# A helical minibinder against 4-carboxymuconolactone decarboxylase

The target was 4-carboxymuconolactone decarboxylase from Actinomycetes.

Target sequence: MNDRYARGLARQAELRGADERREVYDLLADTAPDLSRLAVEFAYGNVHARDGLDAARRELVILGALVALGDTRPQLRAHTSAALAAGLRPGEIVEAVMQAVPYAGFPRVFTAMTAVREVFADRGLLPVTAGRTGPCPPP

Starting binder sequence: SNDDLSEEELEENIKVLKKVKEVAEVITKSFIKSLKEIAASGLSPEKKLKQAKKATKNFIYEMERLMGYAKENLN

Here is the predicted structure of the unmutated complex.
């Protein structure tokens, strides 16, 4: 289990989002310190670190799930940062969240998009160029 | 720190410190990448400094958590 924790720390560093995680983890340190340890070990050191799907595709699935759950603004911000770190462009992240509209509804998507926008603003990535994905490889 | 450290415990310590080194390399590489992205960004100089301070705080935080792992696993 301790190797999974070390793997989780490395995975979190690669995916960034530490600002968002640190605020929550520090807030809960006097209440449920093991909650963050379990998140490091299981979410990052186990599931995210599995073979068979790359980090960028994993982040797209995570973003979709967080949109659908609702009330996940800190996690949406952390995983927007992770998606960028995994190589997704801002426009691709916007499209992933847009794709949730038919399945999660407009209210949840509007709320989620504001969290995404906040990360982009912090990093100087606004405005997002609609439809732009950078140099597009041949179909 | 006495003479009852077993060969198994010594081997465990070596593995732990090797893992610490590997994770520290990842943390450092990610920090350097963050600084390069900030430098190349379209942010104002004031916002660049703000983001660089955040990246540094994150680096320190991640290293502290790595040291916690080492503390819990060294014999």
């Amino acid at each position: 289990m301790n190797d999974r924790y070390a793997r989780g720390l490395a995975r979190q560093a690669e995916l960034r989002g530490a600002d968002e995680r640190r605020e929550v983890y520090d807030l809960l340190a006097d209440t449920a310190p093991d909650l963050s340890r379990l998140a490091v070990e299981f979410a990052y050191g186990n599931v995210h670190a599995r073979d068979g799907l790359d980090a960028a595709r994993r982040e797209l699935v995570i973003l979709g799930a967080l949109v659908a759950l609702g009330d996940t603004r800190p996690q949406l911000r952390a995983h927007t940062s992770a998606a960028l770190a995994a190589g997704l462009r801002p426009g691709e992240i916007v499209e992933a969240v847009m794709q949730a509209v038919p399945y999660a509804g407009f209210p949840r998507v509007f709320t989620a998009m504001t969290a995404v926008r906040e990360v982009f603003a912090d990093r100087g990535l606004l405005p997002v160029t609609a439809g732009r994905t950078g140099p597009c490889p041949p179909p | 720190s006495n003479d009852d450290l077993s060969e198994e415990e010594l081997e465990e310590n070596i593995k732990v410190l090797k893992k610490v080194k590997e994770v520290a390399e990842v943390i450092t590489k990610s920090f350097i990448k963050s600084l390069k992205e900030i430098a190349a960004s379209g942010l104002s100089p004031e916002k660049k400094l703000k983001q660089a301070k955040k990246a540094t705080k994150n680096f320190i935080y991640e290293m502290e958590r790595l040291m916690g792992y080492a503390k819990e696993n060294l014999n």

All the structures and binding effects described here were computed, and none was measured.

## The central faces of the binder's helices

The first design carried K19L, in helix 1 of the binder, where the lysine had rested against the target's A6. Set beside the starting binder, this variant was predicted to bind about equally well, so the start remained the current lead. The leucine kept the contact with A6 and also reached target D3. Probably the hydrocarbon stem of the lysine already gave that small alanine most of what a leucine could offer.

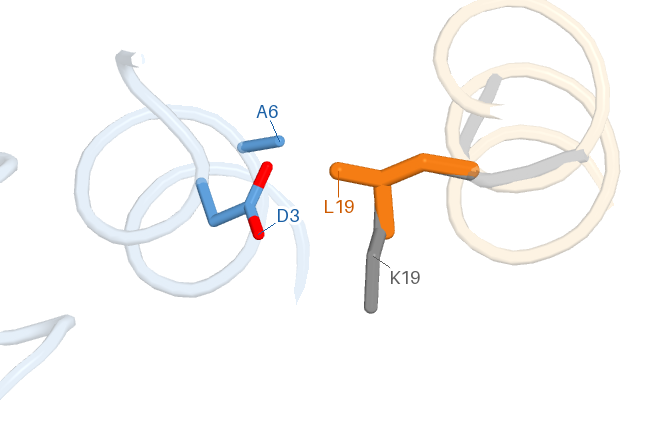
Binder mutation K19L beside target D3 and A6, with the old side chain in gray, the new one in orange and target residues in blue. Only one of the repeated predictions is pictured each time, with dashes for its possible hydrogen bonds; a bond that most other predictions lack is treated as absent in the text.

Y61K, in helix 2, replaced a tyrosine that lay against the target's R22. Predicted binding dropped with this mutation, and the tyrosine stayed. The lysine could not be placed reliably, so the explanation rests on general chemistry. An aromatic ring offers arginine a flat surface to lie on, whereas lysine removes that surface and may bring a repelling positive charge close.

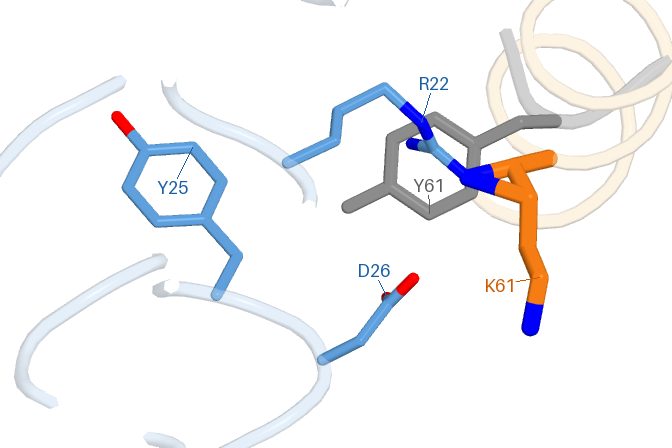
Binder mutation Y61K with target R22, Y25 and D26.

S30N changed a helix 1 serine that hydrogen bonded to the backbone of target A13. This amounted to a downgrade in predicted binding and was not kept. The asparagine still touched A13, but the hydrogen bond was gone. A backbone partner has little freedom to adjust, and the longer amide probably could not reproduce the geometry of the short hydroxyl.

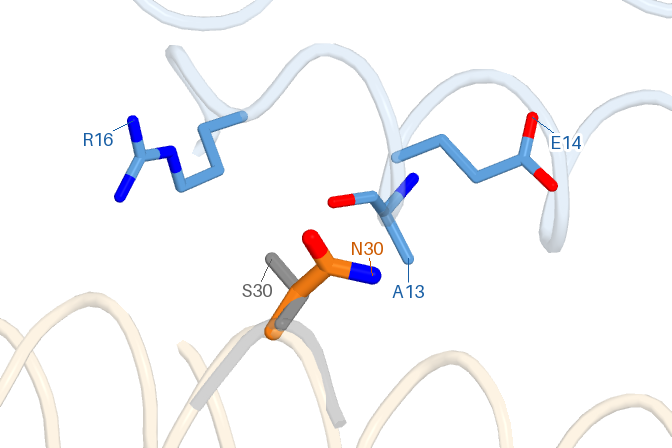
Binder mutation S30N with target A13, E14 and R16.

## The salt bridges and the connecting loop

Near the end of helix 2, E72M replaced a glutamate that formed a salt bridge with target R37. With methionine there, the computed affinity stayed about where it was, and the lead was unchanged. The salt bridge disappeared, and the methionine only grazed target Y5. Meanwhile, binder R65 moved its hydrogen bond from target Q12 to Y5 and lost touch with target Y25. Either the bridge was worth little or the new arrangement made up for it.

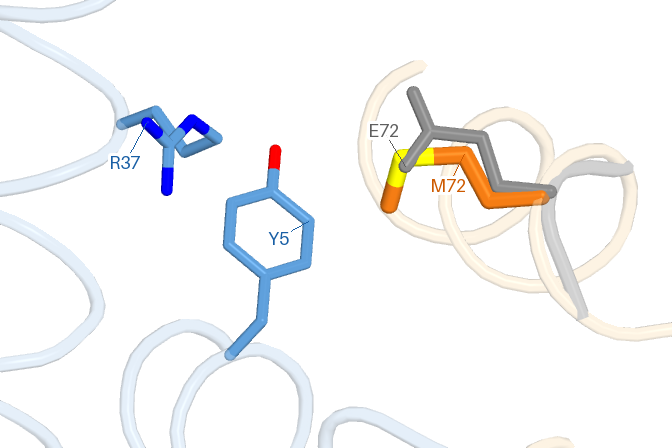
Binder mutation E72M with target Y5 and R37.

E72L exchanged the same glutamate, the partner of target R37, for a branched hydrophobic residue. In short, predicted binding moved in neither direction, and the glutamate was retained. The leucine settled against target M1. Since both uncharged replacements were tolerated, the salt bridge probably contributed little, as is common for ion pairs that must compete with water.

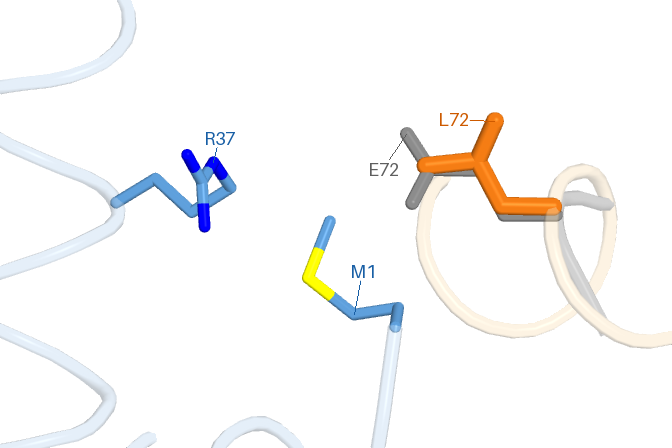
Binder mutation E72L with target M1 and R37.

E37D shortened the helix 1 glutamate that paired with target R16. According to the prediction, this variant bound much like the current lead, which stayed in place. The aspartate made the same salt bridge, presumably because the long arginine could accommodate a shorter partner. The charge was conserved, so this design did not test whether the bridge itself mattered.

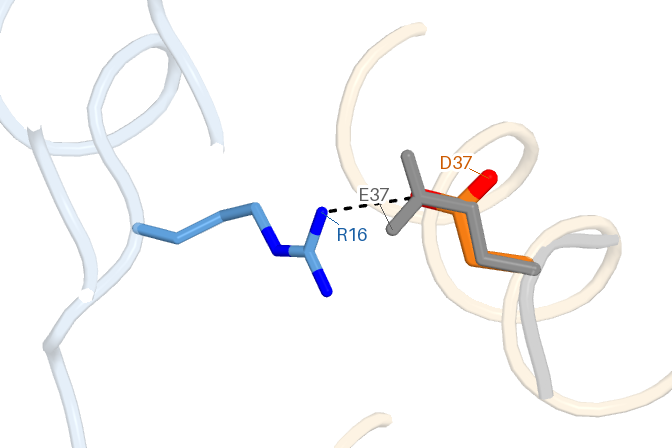
Binder mutation E37D with target R16.

In the loop between the binder's helices, L43F enlarged a leucine that sat on target R123 and G124. Compared with the current lead, the variant was expected to bind about the same, and it was set aside. The phenylalanine covered the same residues, while binder Q51 lost its hydrogen bond to the backbone of target D122. The larger ring apparently found no additional surface to use.

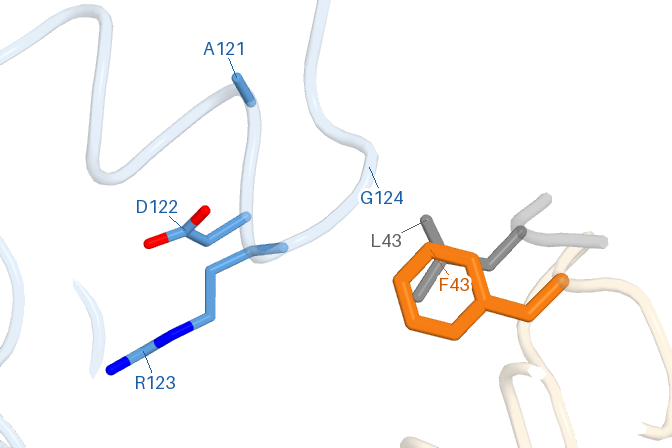
Binder mutation L43F with target A121, D122, R123 and G124.

## Along the target's first helix and N-terminus

E62D trimmed a helix 2 glutamate that leaned on target A13. Given this mutation, modelled binding rose, and the design became the current lead. The aspartate only brushed A13, and binder R65 lost its contact with target Y25, so the contacts alone did not explain the gain. One possibility is that space was tight here, and the shorter residue eased crowding or kept its charge farther from the nonpolar alanine.

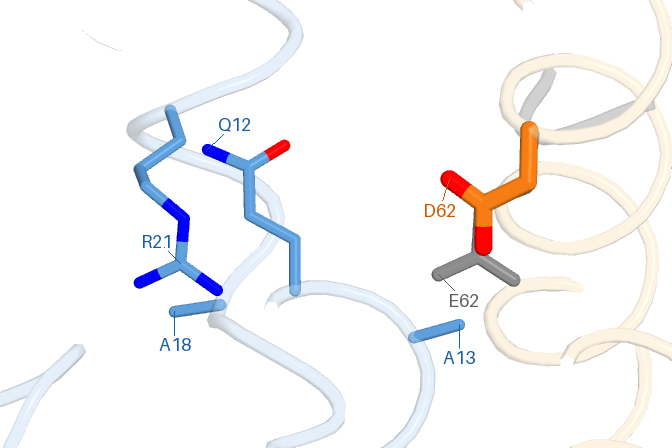
Binder mutation E62D with target Q12, A13, A18 and R21.

On the lead carrying E62D, V23L lengthened a helix 1 valine that nestled against target A6 and A10. It was a step down in predicted binding, so the valine remained. The leucine touched the same alanines, but binder L66 came away from target L9, while binder L43 picked up target D122. Alanines let helices approach closely, and the extra bulk may have wedged these slightly apart.

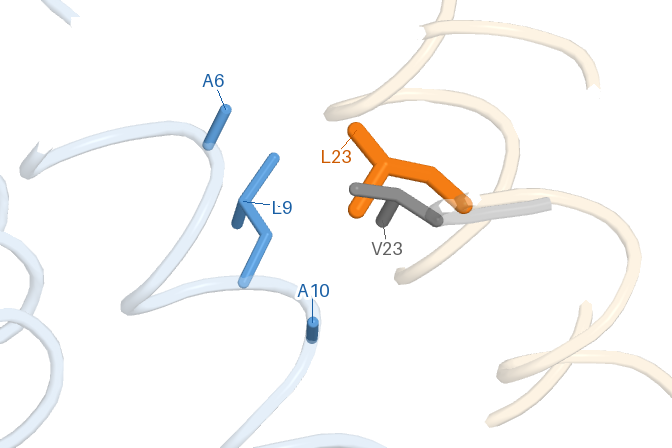
Binder mutation V23L with target A6, L9 and A10.

Y69W put a larger aromatic residue in helix 2, where the lead's tyrosine contacted target Y5 and A6. With tryptophan, the predicted affinity rose, and Y69W joined E62D in the current lead. The new side chain kept those contacts, extended over target M1 and D3, and hydrogen bonded to the backbone of target N2. An indole combines a broad face with an NH donor, which likely suited a chain terminus offering both side chains to cover and free backbone groups.

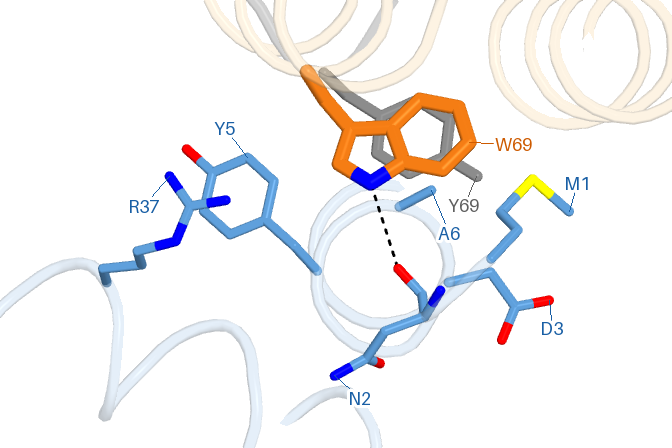
Binder mutation Y69W with target M1, N2, D3, Y5, A6 and R37.

K19L was then tried on this new background, where the lysine touched target D3 and A6 and formed a salt bridge with D3. The net effect on computed binding was essentially nil, and the lysine was kept. The leucine maintained contact with both residues without the ion pair, and binder Y61 gained a contact with target Y25. As before, the hydrocarbon contact seemed to be enough, with or without a charge.

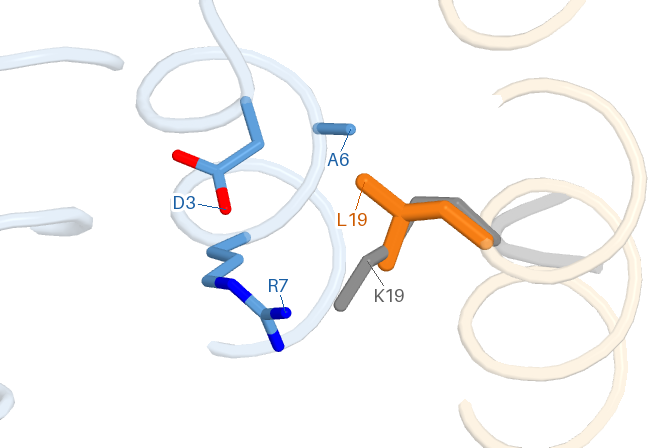
Binder mutation K19L with target D3, A6 and R7.

## The start of helix 1, beyond the contact surface

E7P replaced a glutamate near the beginning of the binder's helix 1 that had no persistent contact with the target. The prediction put this variant on a par with the current lead, and it was not carried forward. The proline had no lasting contact either. Proline is often tolerated in the first turn of a helix, where its missing backbone NH is not needed, which may be why it cost nothing evident.

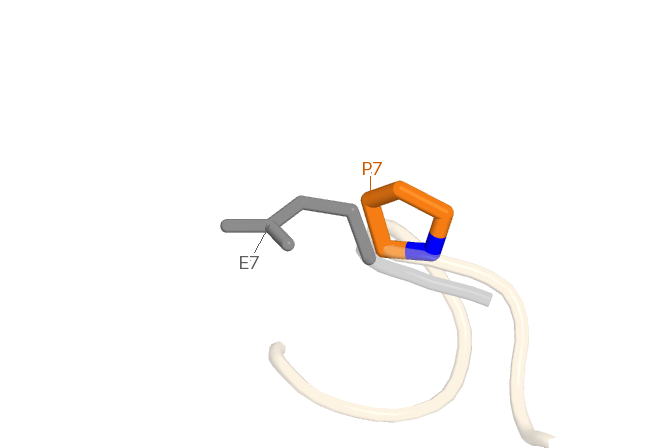
Binder mutation E7P, with no target residue near enough to be drawn.

About a turn farther along, L10K put a charge in place of a leucine that likewise made no regular contact with the target. Against the current lead, this variant was predicted to bind more tightly, and it took over, carrying L10K, E62D and Y69W. The lysine did not engage the target, although binder R65 now lay against target Y5. That distant change offered no clear explanation. Lysine may have suited the binder's glutamate-rich first helix better, or helped through long-range electrostatics, but both ideas are conjecture.

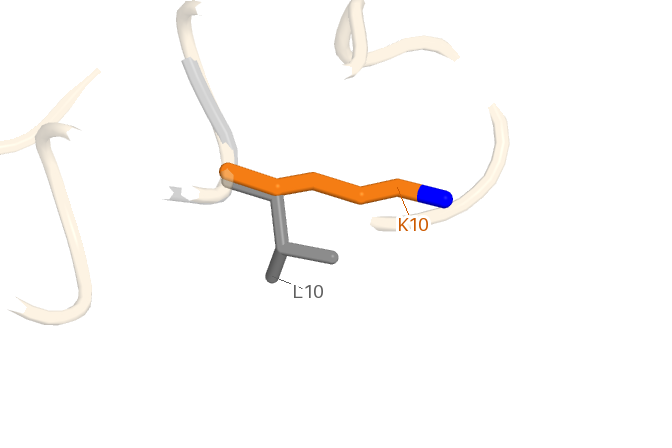
Binder mutation L10K, with no target residue close enough to appear.

## Helix 2 and the edge near target R16

Q51H altered the helix 2 glutamine that hydrogen bonded to the backbone of target D122. Predicted binding held level, and the lead did not change. The histidine preserved the bond and added packing against D122, but binder L43 lost its contacts with target D122 and G124. The local gain and the neighbouring losses may have cancelled.

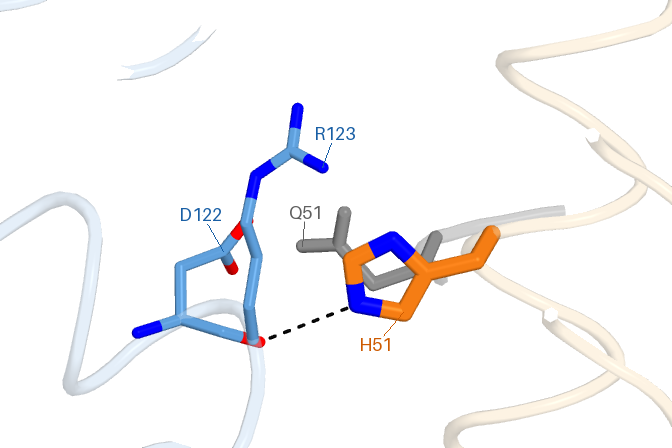
Binder mutation Q51H with target D122 and R123.

D62W placed the largest side chain where the binder's aspartate only skimmed target L9 and A13. This was a large downgrade in predicted binding, and the aspartate stayed. The tryptophan pressed against target L9, Q12, A13 and G17, while binder R65 lost its hydrogen bond to Q12. The broader contact probably reflected crowding. That reading fits the whole series at this position, in which aspartate was favored over glutamate and very strongly over tryptophan.

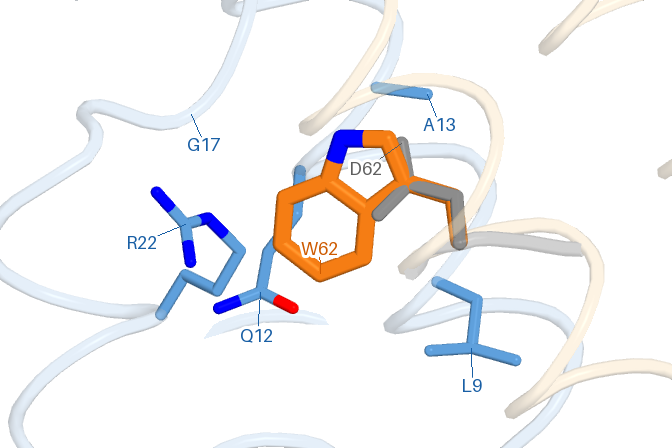
Binder mutation D62W with target L9, Q12, A13, G17 and R22.

Next door, Y61W enlarged the binder tyrosine that by now rested on target R22 and Y25. With this mutation, the expected affinity remained about the same, and the lead kept its tyrosine. The tryptophan held both contacts and added target A18 and R21. However, binder W69 lost its hydrogen bond to the backbone of target N2, and binder L43 left target D122, which may have offset the gain. Taken with Y61K, this suggested that an aromatic face mattered more than its size.

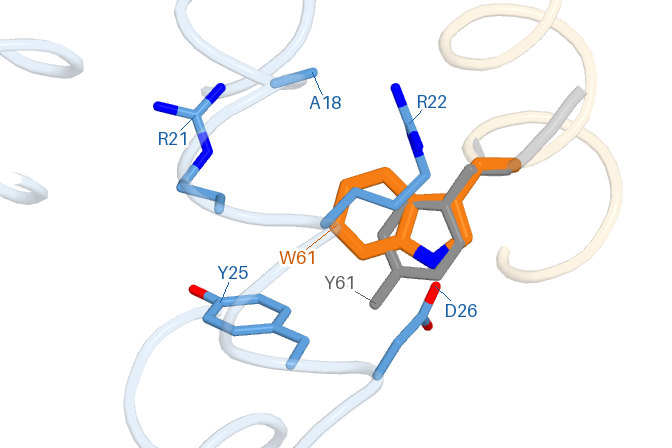
Binder mutation Y61W with target A18, R21, R22, Y25 and D26.

Back in helix 1, S34E introduced an acid in place of a serine that made only glancing contact with target R16. Overall, predicted binding showed no real shift, and the mutation was not adopted. Despite the nearby arginine, the glutamate found no stable partner on the target. Binder K33 was no longer close to the like charge of R16, but binder L43 and R65 lost their respective contacts with target D122 and Y5. Any relief from repulsion may have been balanced by that lost packing.

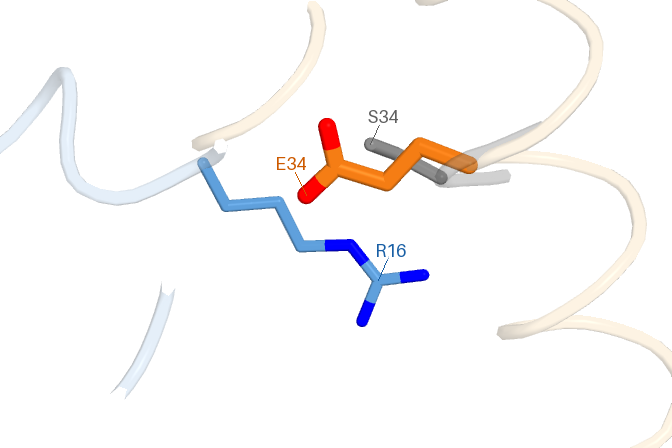
Binder mutation S34E with target R16.

## The interface as a whole

The best design carried L10K, E62D and Y69W. It was predicted to bind far better than the starting binder, and its interface was modelled with confidence.

Final binder sequence: SNDDLSEEEKEENIKVLKKVKEVAEVITKSFIKSLKEIAASGLSPEKKLKQAKKATKNFIYDMERLMGWAKENLN

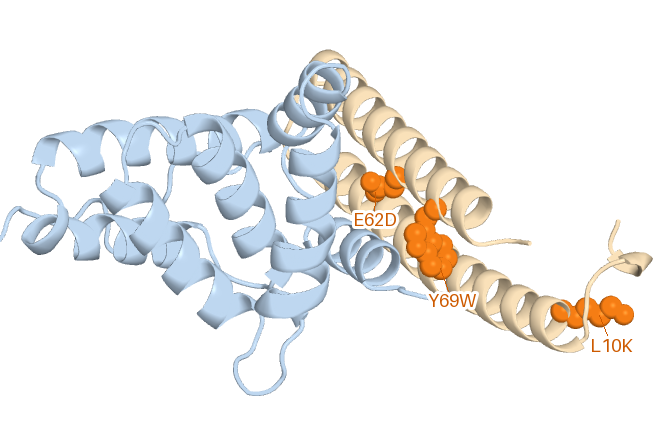
The final complex, with the target in pale blue, the binder in pale orange and the side chains changed by L10K, E62D and Y69W as orange spheres.

The predictions favored a binder that fits closely along the target's first helix, with binder V23, V26, I27 and L66 covering target A6, L9, A10 and A13, and binder R65 hydrogen bonding to target Q12. Of these, only V23 was varied. Compact residues were preferred along this helix: valine at binder position 23, a serine at 30 that can bond to the backbone of target A13, and aspartate at 62. On the flanks the predictions favored aromatic rings, with tryptophan at binder position 69 over the target's N-terminus and tyrosine or tryptophan at 61 against target R22 and Y25. Away from the interface, lysine was preferred to leucine at binder position 10, for reasons that remained unclear.

Binder positions 7, 19, 34, 37, 43, 51 and 72 accepted the mutations tried without a predicted benefit, even where a salt bridge was given up. The changes to avoid, by these predictions, were lysine in place of the ring at 61, asparagine at 30, extra bulk at 23 and, above all, a side chain as large as tryptophan at 62.